# Antibody substitutions against a rhodanese-related sulfurtransferase

The site on this rhodanese-related sulfurtransferase from Carnobacteriaceae posed an awkward chemical problem. It consisted mostly of loops rich in lysine and arginine, with acidic residues scattered among them. Such side chains are flexible and well hydrated, so a binder has to compensate for the water it displaces. All structures and binding changes described here came from computation, and none was measured.

The target sequence: MLNGIKNFISNMNTFTLVLWAILIGWGIWELIQYFRRKNSAVALESEEFKKDLRKKQLVDVREKDDFDAGHILGARNIPFFEIKQRHVELRKDQPIYLYEAGTYAAYRAAIELRKHGFEDLFVLKDGYDNWEGRIKRNKKKIED

The starting antibody Fv: VH: QVQLQESGPGLVKPSQTLSLTCSFSGFSLSTKYEVVGWIRQPSGKGLEWLAYIASNGITEYNPSLKSRLTISKDTSKNQVSLKITSVTAADTAVYFCARELPDGFDYWGQGTLVTVSS VL: DIQMTQSTSSLSASVGDRVTITCRASQRIGGQLAWYQQKPGKAVKLLIYYAEDLESGVPSRFSGSGSGTDYTLTISSLQQEDFATYFCQQYYKLPWTFGQGTKLEIK

Predicted starting complex, target first:
Amino acid sequence: MLNGIKNFISNMNTFTLVLWAILIGWGIWELIQYFRRKNSAVALESEEFKKDLRKKQLVDVREKDDFDAGHILGARNIPFFEIKQRHVELRKDQPIYLYEAGTYAAYRAAIELRKHGFEDLFVLKDGYDNWEGRIKRNKKKIED
Amino acid sequence: QVQLQESGPGLVKPSQTLSLTCSFSGFSLSTKYEVVGWIRQPSGKGLEWLAYIASNGITEYNPSLKSRLTISKDTSKNQVSLKITSVTAADTAVYFCARELPDGFDYWGQGTLVTVSS
Amino acid sequence: DIQMTQSTSSLSASVGDRVTITCRASQRIGGQLAWYQQKPGKAVKLLIYYAEDLESGVPSRFSGSGSGTDYTLTISSLQQEDFATYFCQQYYKLPWTFGQGTKLEIK
Repeated sequence: MLNGIKNFISNMNTFTLVLWAILIGWGIWELIQYFRRKNSAVALESEEFKKDLRKKQLVDVREKDDFDAGHILGARNIPFFEIKQRHVELRKDQPIYLYEAGTYAAYRAAIELRKHGFEDLFVLKDGYDNWEGRIKRNKKKIED
Repeated sequence: QVQLQESGPGLVKPSQTLSLTCSFSGFSLSTKYEVVGWIRQPSGKGLEWLAYIASNGITEYNPSLKSRLTISKDTSKNQVSLKITSVTAADTAVYFCARELPDGFDYWGQGTLVTVSS
Repeated sequence: DIQMTQSTSSLSASVGDRVTITCRASQRIGGQLAWYQQKPGKAVKLLIYYAEDLESGVPSRFSGSGSGTDYTLTISSLQQEDFATYFCQQYYKLPWTFGQGTKLEIK
């Protein structure tokens, strides 16, 4: 195996070696980002996620229109792109339960919140689309 | 089932330290994410939040009173204490303790009157 | 600090009346507002959380509404036991602050 790698490398010109180094570096960086996201919060099944919701800071990181169309009862809406400014609305002495349609934006929100000193971060594993608990819909404002 | 009760001295002289105790049942500060706060109400006036303490030891104080307030807990006794130093007549109020959820205070004590008078 | 203002300090009403109590915040609070009922010598009672959501065990004649800075508590058909003082509270940003209260009295 090592000799095969050495032969492969020795048959490459400098330009090709640089391209392979960039691809490998990019792959390592993507792997690091994957583990960073996965380690930012604990993923919970719906049954565990919905236990004692009134004792938790339940945050919907979807856009306002999606939130108004339907959300978990008791959730507040902080769209993902607003987390950097609006994390001051959240408390560090209570757990934060994050959700979106899937999980990606919720994990990214968790990474941002950790930068600001939040530690007890949880994500709804299967997203809002598979939520089976209580929901609320806000009145749609026409002209407003 | 959840109950809180305040106890205090009733009468305190100016410049002394006011000590209050909240005894509660139906929940415990050994459980994660429990929060107990103190709120006061001067006679015929509105409510003023003073402080809270969480089961993990985090405390927050009203900035207007922070230099005079100390909140502490005794988890084994299910008690939370509040001390207010250098009291004046402006500290005369009914003092409440309450359990705090992320969306408000769901259970309150009945309150204890503290009068600051010579 | 976010100032909470209840412009009416006292209201007189009769049993059966529809009553509306207002609360205004000095800045937007994202619906993070609670309503409380206080009777003399009794523990304060949470009625409404998140501006509109009814606490368990609270009669359905109570309702909340509002957004941004302007919030209301409505009692659709006033009962004898509803005569009390009502406070709003924001929990958007520390320090927590309360309105000065609206006392609801028998006409």

The prefixes H: and L: mark the binder's heavy and light chains, and residues without a prefix belong to the target. Numbering is sequential along each chain. Each mutant was made from, and compared with, the best design so far, called the template.

1. The sequence containing Y to F at position H:52 was predicted to bind about as tightly as the template. This CDR-H2 tyrosine had packed against R91 and D93 and hydrogen-bonded to both. Phenylalanine, lacking the hydroxyl, kept only the packing, which suggested that those hydrogen bonds added little. The tyrosine stayed.

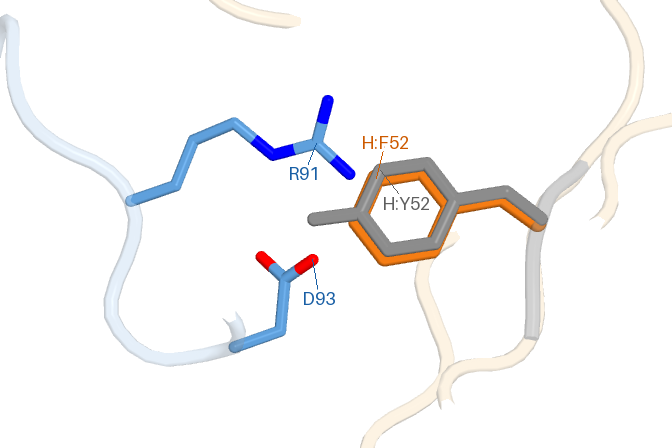
Y to F at position H:52, with the old side chain gray, the new one orange, and target residues R91 and D93 blue. In every panel, a dashed line is a polar contact in that particular model; the description keeps to bonds found in a majority of the models.

2. For Q to W at position L:32, the computed verdict was inconsequential. In CDR-L1, tryptophan preserved the glutamine's packing against R76 but gave up its hydrogen bond, and H:I58 lost contact with K92. The larger ring brought no net benefit and was not kept.

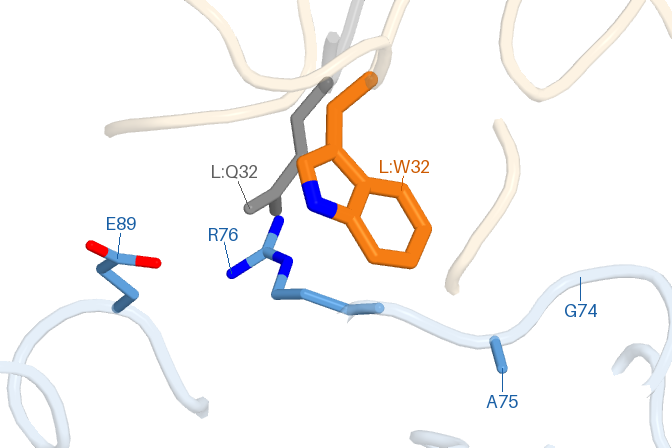
Q to W at position L:32, beside G74, A75, R76 and E89.

3. I to K at position H:58 was expected to weaken the complex. The CDR-H2 isoleucine had rested against K92 and D93, whereas lysine touched only D93. A positive side chain was probably a poorer neighbor for K92, whose hydrocarbon stem can accept nonpolar packing.

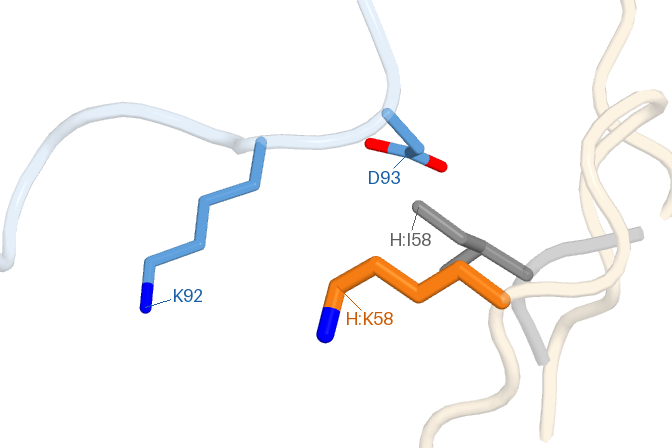
I to K at position H:58, near K92 and D93.

4. The binder bearing E to Y at position H:100 fell far below the template in the predictions. The CDR-H3 glutamate had formed a salt bridge with R91, which neutral tyrosine could not reproduce. That loss was a likely cause, although the mutant could not be placed reliably on the target.

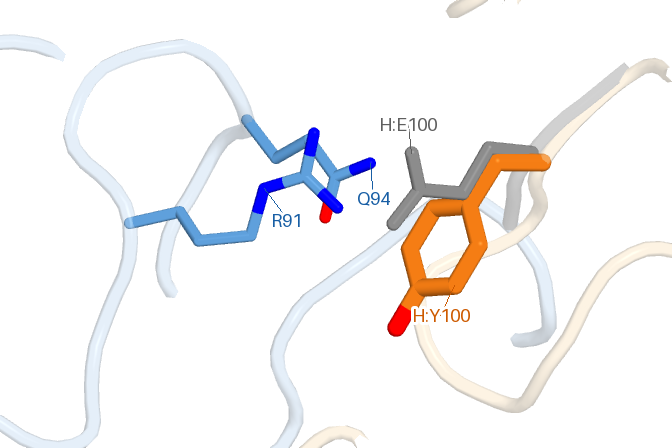
E to Y at position H:100, laid onto the template's pose beside R91 and Q94.

5. With Y to I at position H:33, the sequence was predicted to bind more loosely. The CDR-H1 tyrosine had lain against Q94, P95 and D120. A shorter, branched side chain might cover that patch poorly, but the mutant's modelled position was too uncertain to tell.

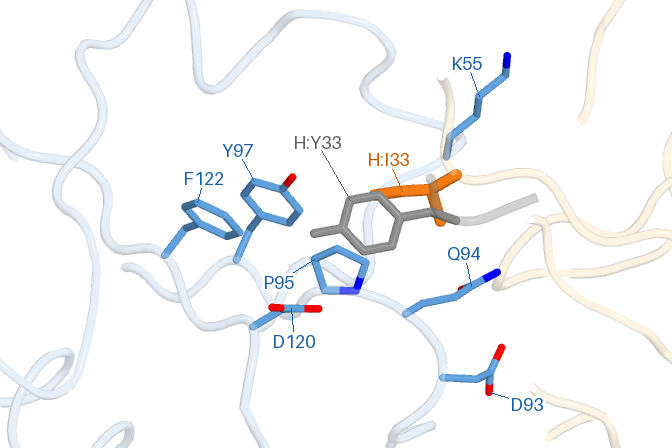
Y to I at position H:33, with neighbors including Q94, P95 and D120.

6. Y to W at position H:52 was computed to be strongly detrimental. No dependable binding geometry emerged to compare with the tyrosine's contacts to R91 and D93. This template may have accommodated the larger ring poorly, but the contacts could not establish the cause.

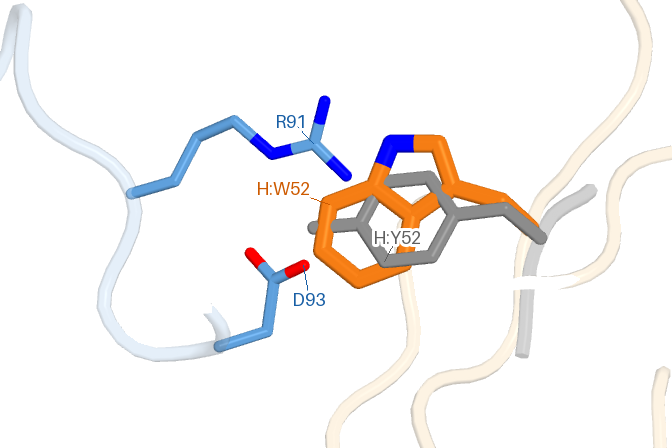
Y to W at position H:52, next to R91 and D93.

7. Y to V at position L:91 was expected to strengthen the complex. The CDR-L3 tyrosine had only grazed R76, whereas the valine hydrogen-bonded to it through its own backbone. Neighboring L:Y92 gained a hydrogen bond to R86, though H:E34 lost its salt bridge with K55. Removing bulk plausibly let the loop settle against the target. This mutant became the template.

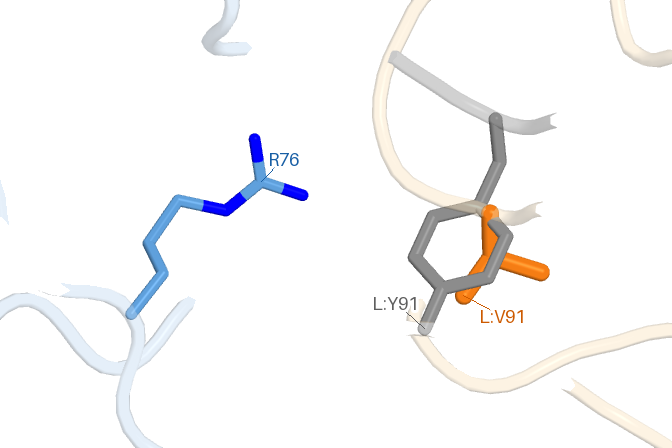
Y to V at position L:91, alongside R76.

8. The binder bearing V to Q at position H:35 was predicted to perform like the template. The CDR-H1 valine had hardly reached R91, D93 and Q94. Glutamine hydrogen-bonded to D93 and Q94 and packed against Q94, and the H:E34 bridge to K55 returned. The cost of dehydrating these polar groups may have cancelled the gains, and the valine stayed.

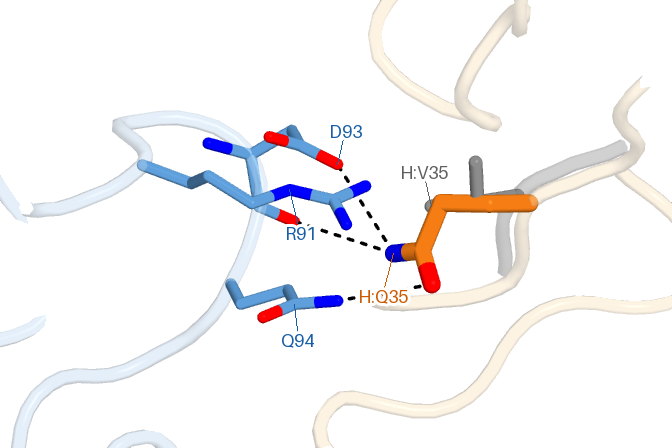
V to Q at position H:35, among R91, D93 and Q94.

9. The sequence containing V to Q at position L:91 was modelled as binding more loosely. Glutamine merely brushed R76 and R91, and the backbone hydrogen bond to R76 disappeared. Regaining the H:E34 bridge to K55 did not compensate. As with tyrosine, a longer side chain seemed to keep this backbone from engaging R76, so valine remained.

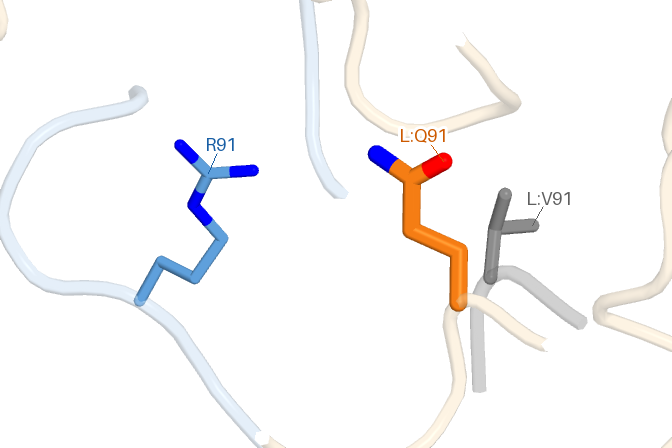
V to Q at position L:91, near target residue R91.

10. For D to A at position H:103, the computed verdict was beneficial. The CDR-H3 aspartate had formed a salt bridge with R54. Alanine retained the packing there and made a backbone-to-backbone hydrogen bond, while H:D106 took up a bridge to R54. The H:Y33 backbone also bonded to Q94, H:P102 shifted its packing from R54 to Q57, and H:R99 no longer sat near the like-charged K55. The gain probably reflected a better seating of the whole loop, and the substitution was carried forward.

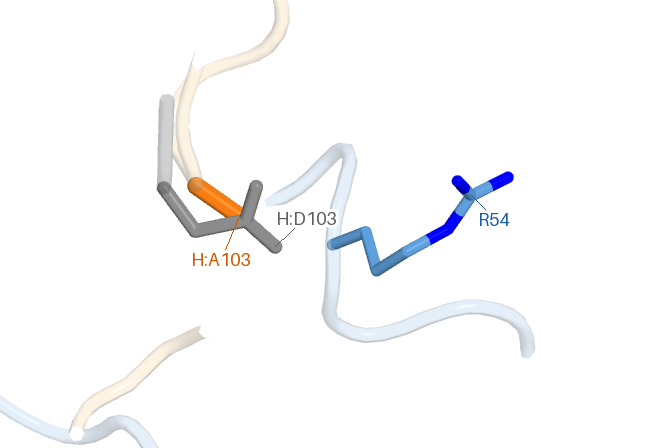
D to A at position H:103, beside R54.

11. P to A at position H:102 was expected to weaken the complex. The CDR-H3 proline had nestled against K55, K56, Q57 and Q94. Alanine gained a backbone hydrogen bond with R54 but packed only against K56. In this template, the ring's broader contact apparently outweighed the new bond.

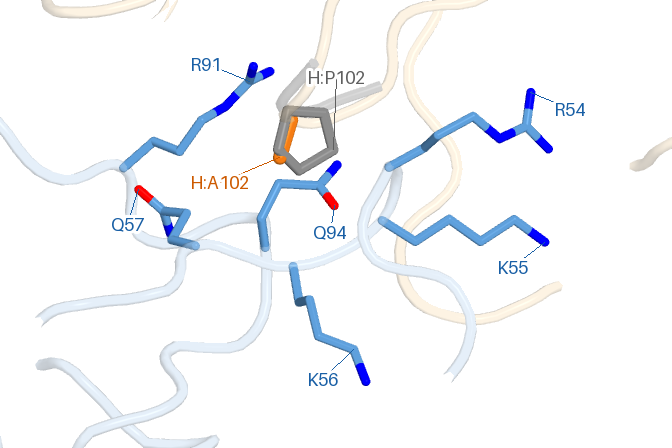
P to A at position H:102, with R54, K55, K56, Q57 and Q94.

12. The binder bearing Y to G at position H:33 underperformed the template in the predictions. The packing against Q94, P95 and D120 largely vanished, along with hydrogen bonds to Q94 and D120. H:V35 and H:N56 picked up contacts, but H:R99 approached K55 again and L:Q32 lost its packing against R76. Together with the isoleucine result, this suggested that the patch favored tyrosine's broad ring and polar tip.

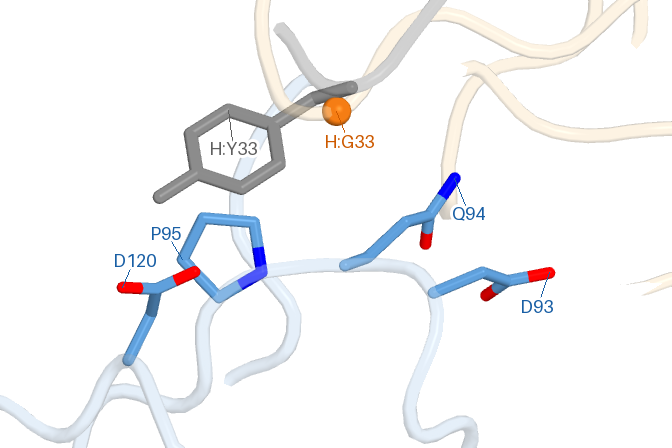
Y to G at position H:33, near D93, Q94, P95 and D120.

13. With Q to L at position L:32, predicted binding was essentially unchanged. Glutamine's hydrogen bonds to R76 and the G74 backbone gave way to packing alone, and L:Y50 gained contact with R54. Like tryptophan, leucine appeared to make an even trade, and the glutamine stayed.

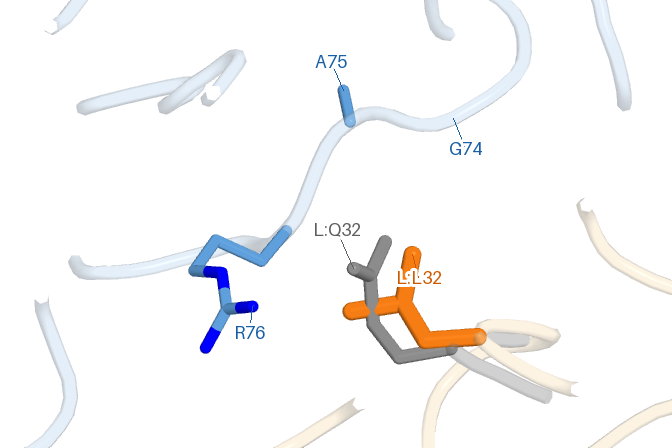
Q to L at position L:32, next to G74, A75 and R76.

14. G to D at position L:30 was computed to be beneficial. The CDR-L1 glycine had made only glancing contact with A75. Aspartate packed against F67 and R76 and hydrogen-bonded to the N77 backbone. L:Y92 also gained packing against R76, while H:P102 lost Q57. A short acidic side chain plausibly filled unused space and suited the positive surroundings, although it formed no salt bridge. This mutant became the template.

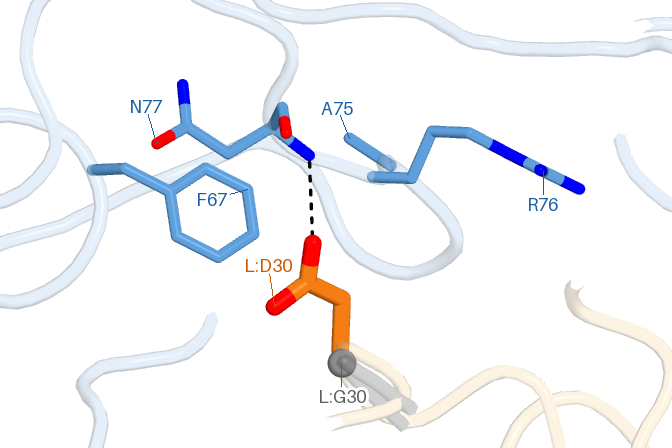
G to D at position L:30, among F67, A75, R76 and N77.

15. P to A at position H:102, repeated on the new template, was expected to leave the complex about as stable. Alanine again bonded to the R54 backbone and lost Q94, but now kept K55 as well as K56. Since the proline had already lost Q57, there was probably less to give up than in mutant 11. The proline was retained.

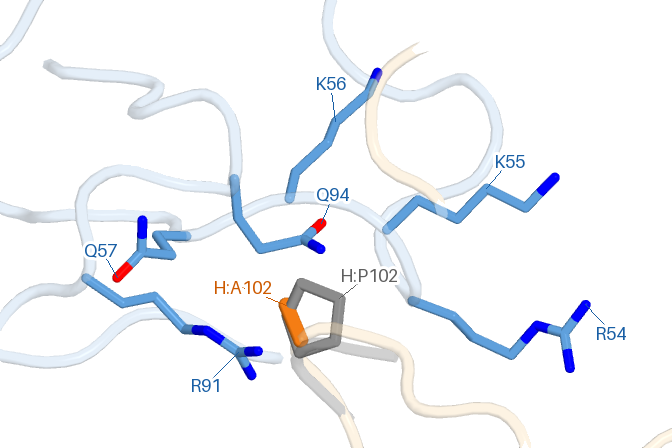
P to A at position H:102, beside R54, K55, K56, Q57 and Q94.

16. The binder bearing Y to W at position H:52, another repeat, was predicted to perform like the template. Tryptophan packed against R91 and D93 without the tyrosine's hydrogen bonds, H:P102 regained Q57, and H:N56 lost D93. These contacts did not explain the contrast with mutant 6, though the intervening substitutions may have made the interface more tolerant. The template was unchanged.

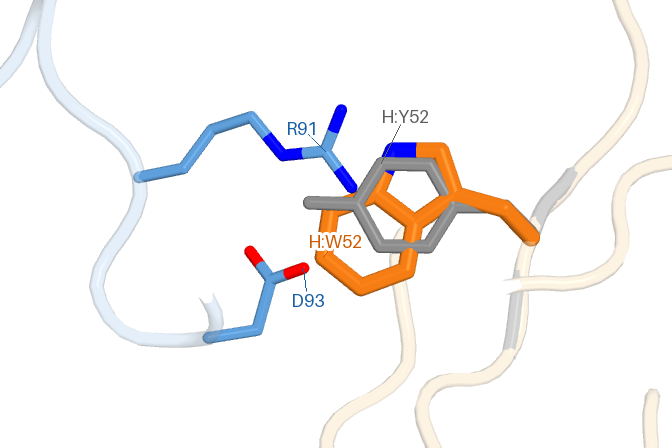
Y to W at position H:52, alongside R91 and D93.

17. The sequence containing L to I at position H:101 was predicted to bind with much the same tightness. Both isomers lay against R54 and K55 from CDR-H3, so the position of the branch seemed unimportant. H:R99 came near K55 and L:Y50 lost a hydrogen bond to the L53 backbone, without evident net cost. The leucine stayed.

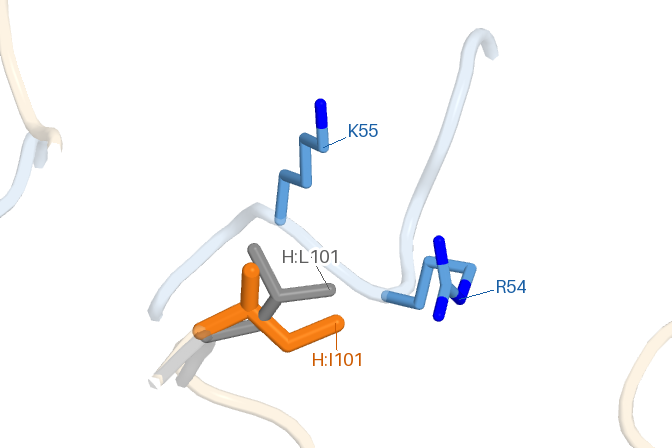
L to I at position H:101, near R54 and K55.

The best design overall was mutant 14, which combined Y to V at position L:91, D to A at position H:103 and G to D at position L:30. Its predicted binding was far better than that of the start, and its interface was modelled with confidence.

Its sequence: VH: QVQLQESGPGLVKPSQTLSLTCSFSGFSLSTKYEVVGWIRQPSGKGLEWLAYIASNGITEYNPSLKSRLTISKDTSKNQVSLKITSVTAADTAVYFCARELPAGFDYWGQGTLVTVSS VL: DIQMTQSTSSLSASVGDRVTITCRASQRIDGQLAWYQQKPGKAVKLLIYYAEDLESGVPSRFSGSGSGTDYTLTISSLQQEDFATYFCQQVYKLPWTFGQGTKLEIK

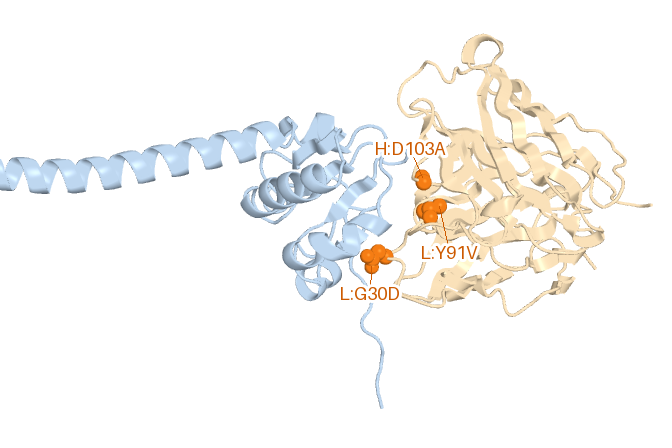
The final complex, with the target pale blue, the binder pale orange, and side chains that differ from the start as orange spheres.

On the heavy chain, the predictions favored tyrosine at H:33 across Q94, P95 and D120, an acid at H:100 facing R91, and a nonpolar side chain at H:58 beside K92. They preferred alanine at H:103, with its backbone engaging R54 and H:D106 supplying the countercharge. On the light chain, they favored a close fit around R76, with compact valine at L:91 and aspartate at L:30 reaching the N77 backbone.

Positions L:32 and H:101 tolerated the alternatives tried. Tyrosine or phenylalanine at H:52 and proline at H:102 were the safer choices, because tryptophan and alanine there depended on the template. The predictions disfavored shrinking H:33, replacing the H:100 acid with tyrosine, placing lysine at H:58, and putting longer side chains at L:91. Even on this highly charged surface, an extra salt bridge or side-chain hydrogen bond did not guarantee a predicted gain, while every retained substitution brought a hydrogen bond involving backbone.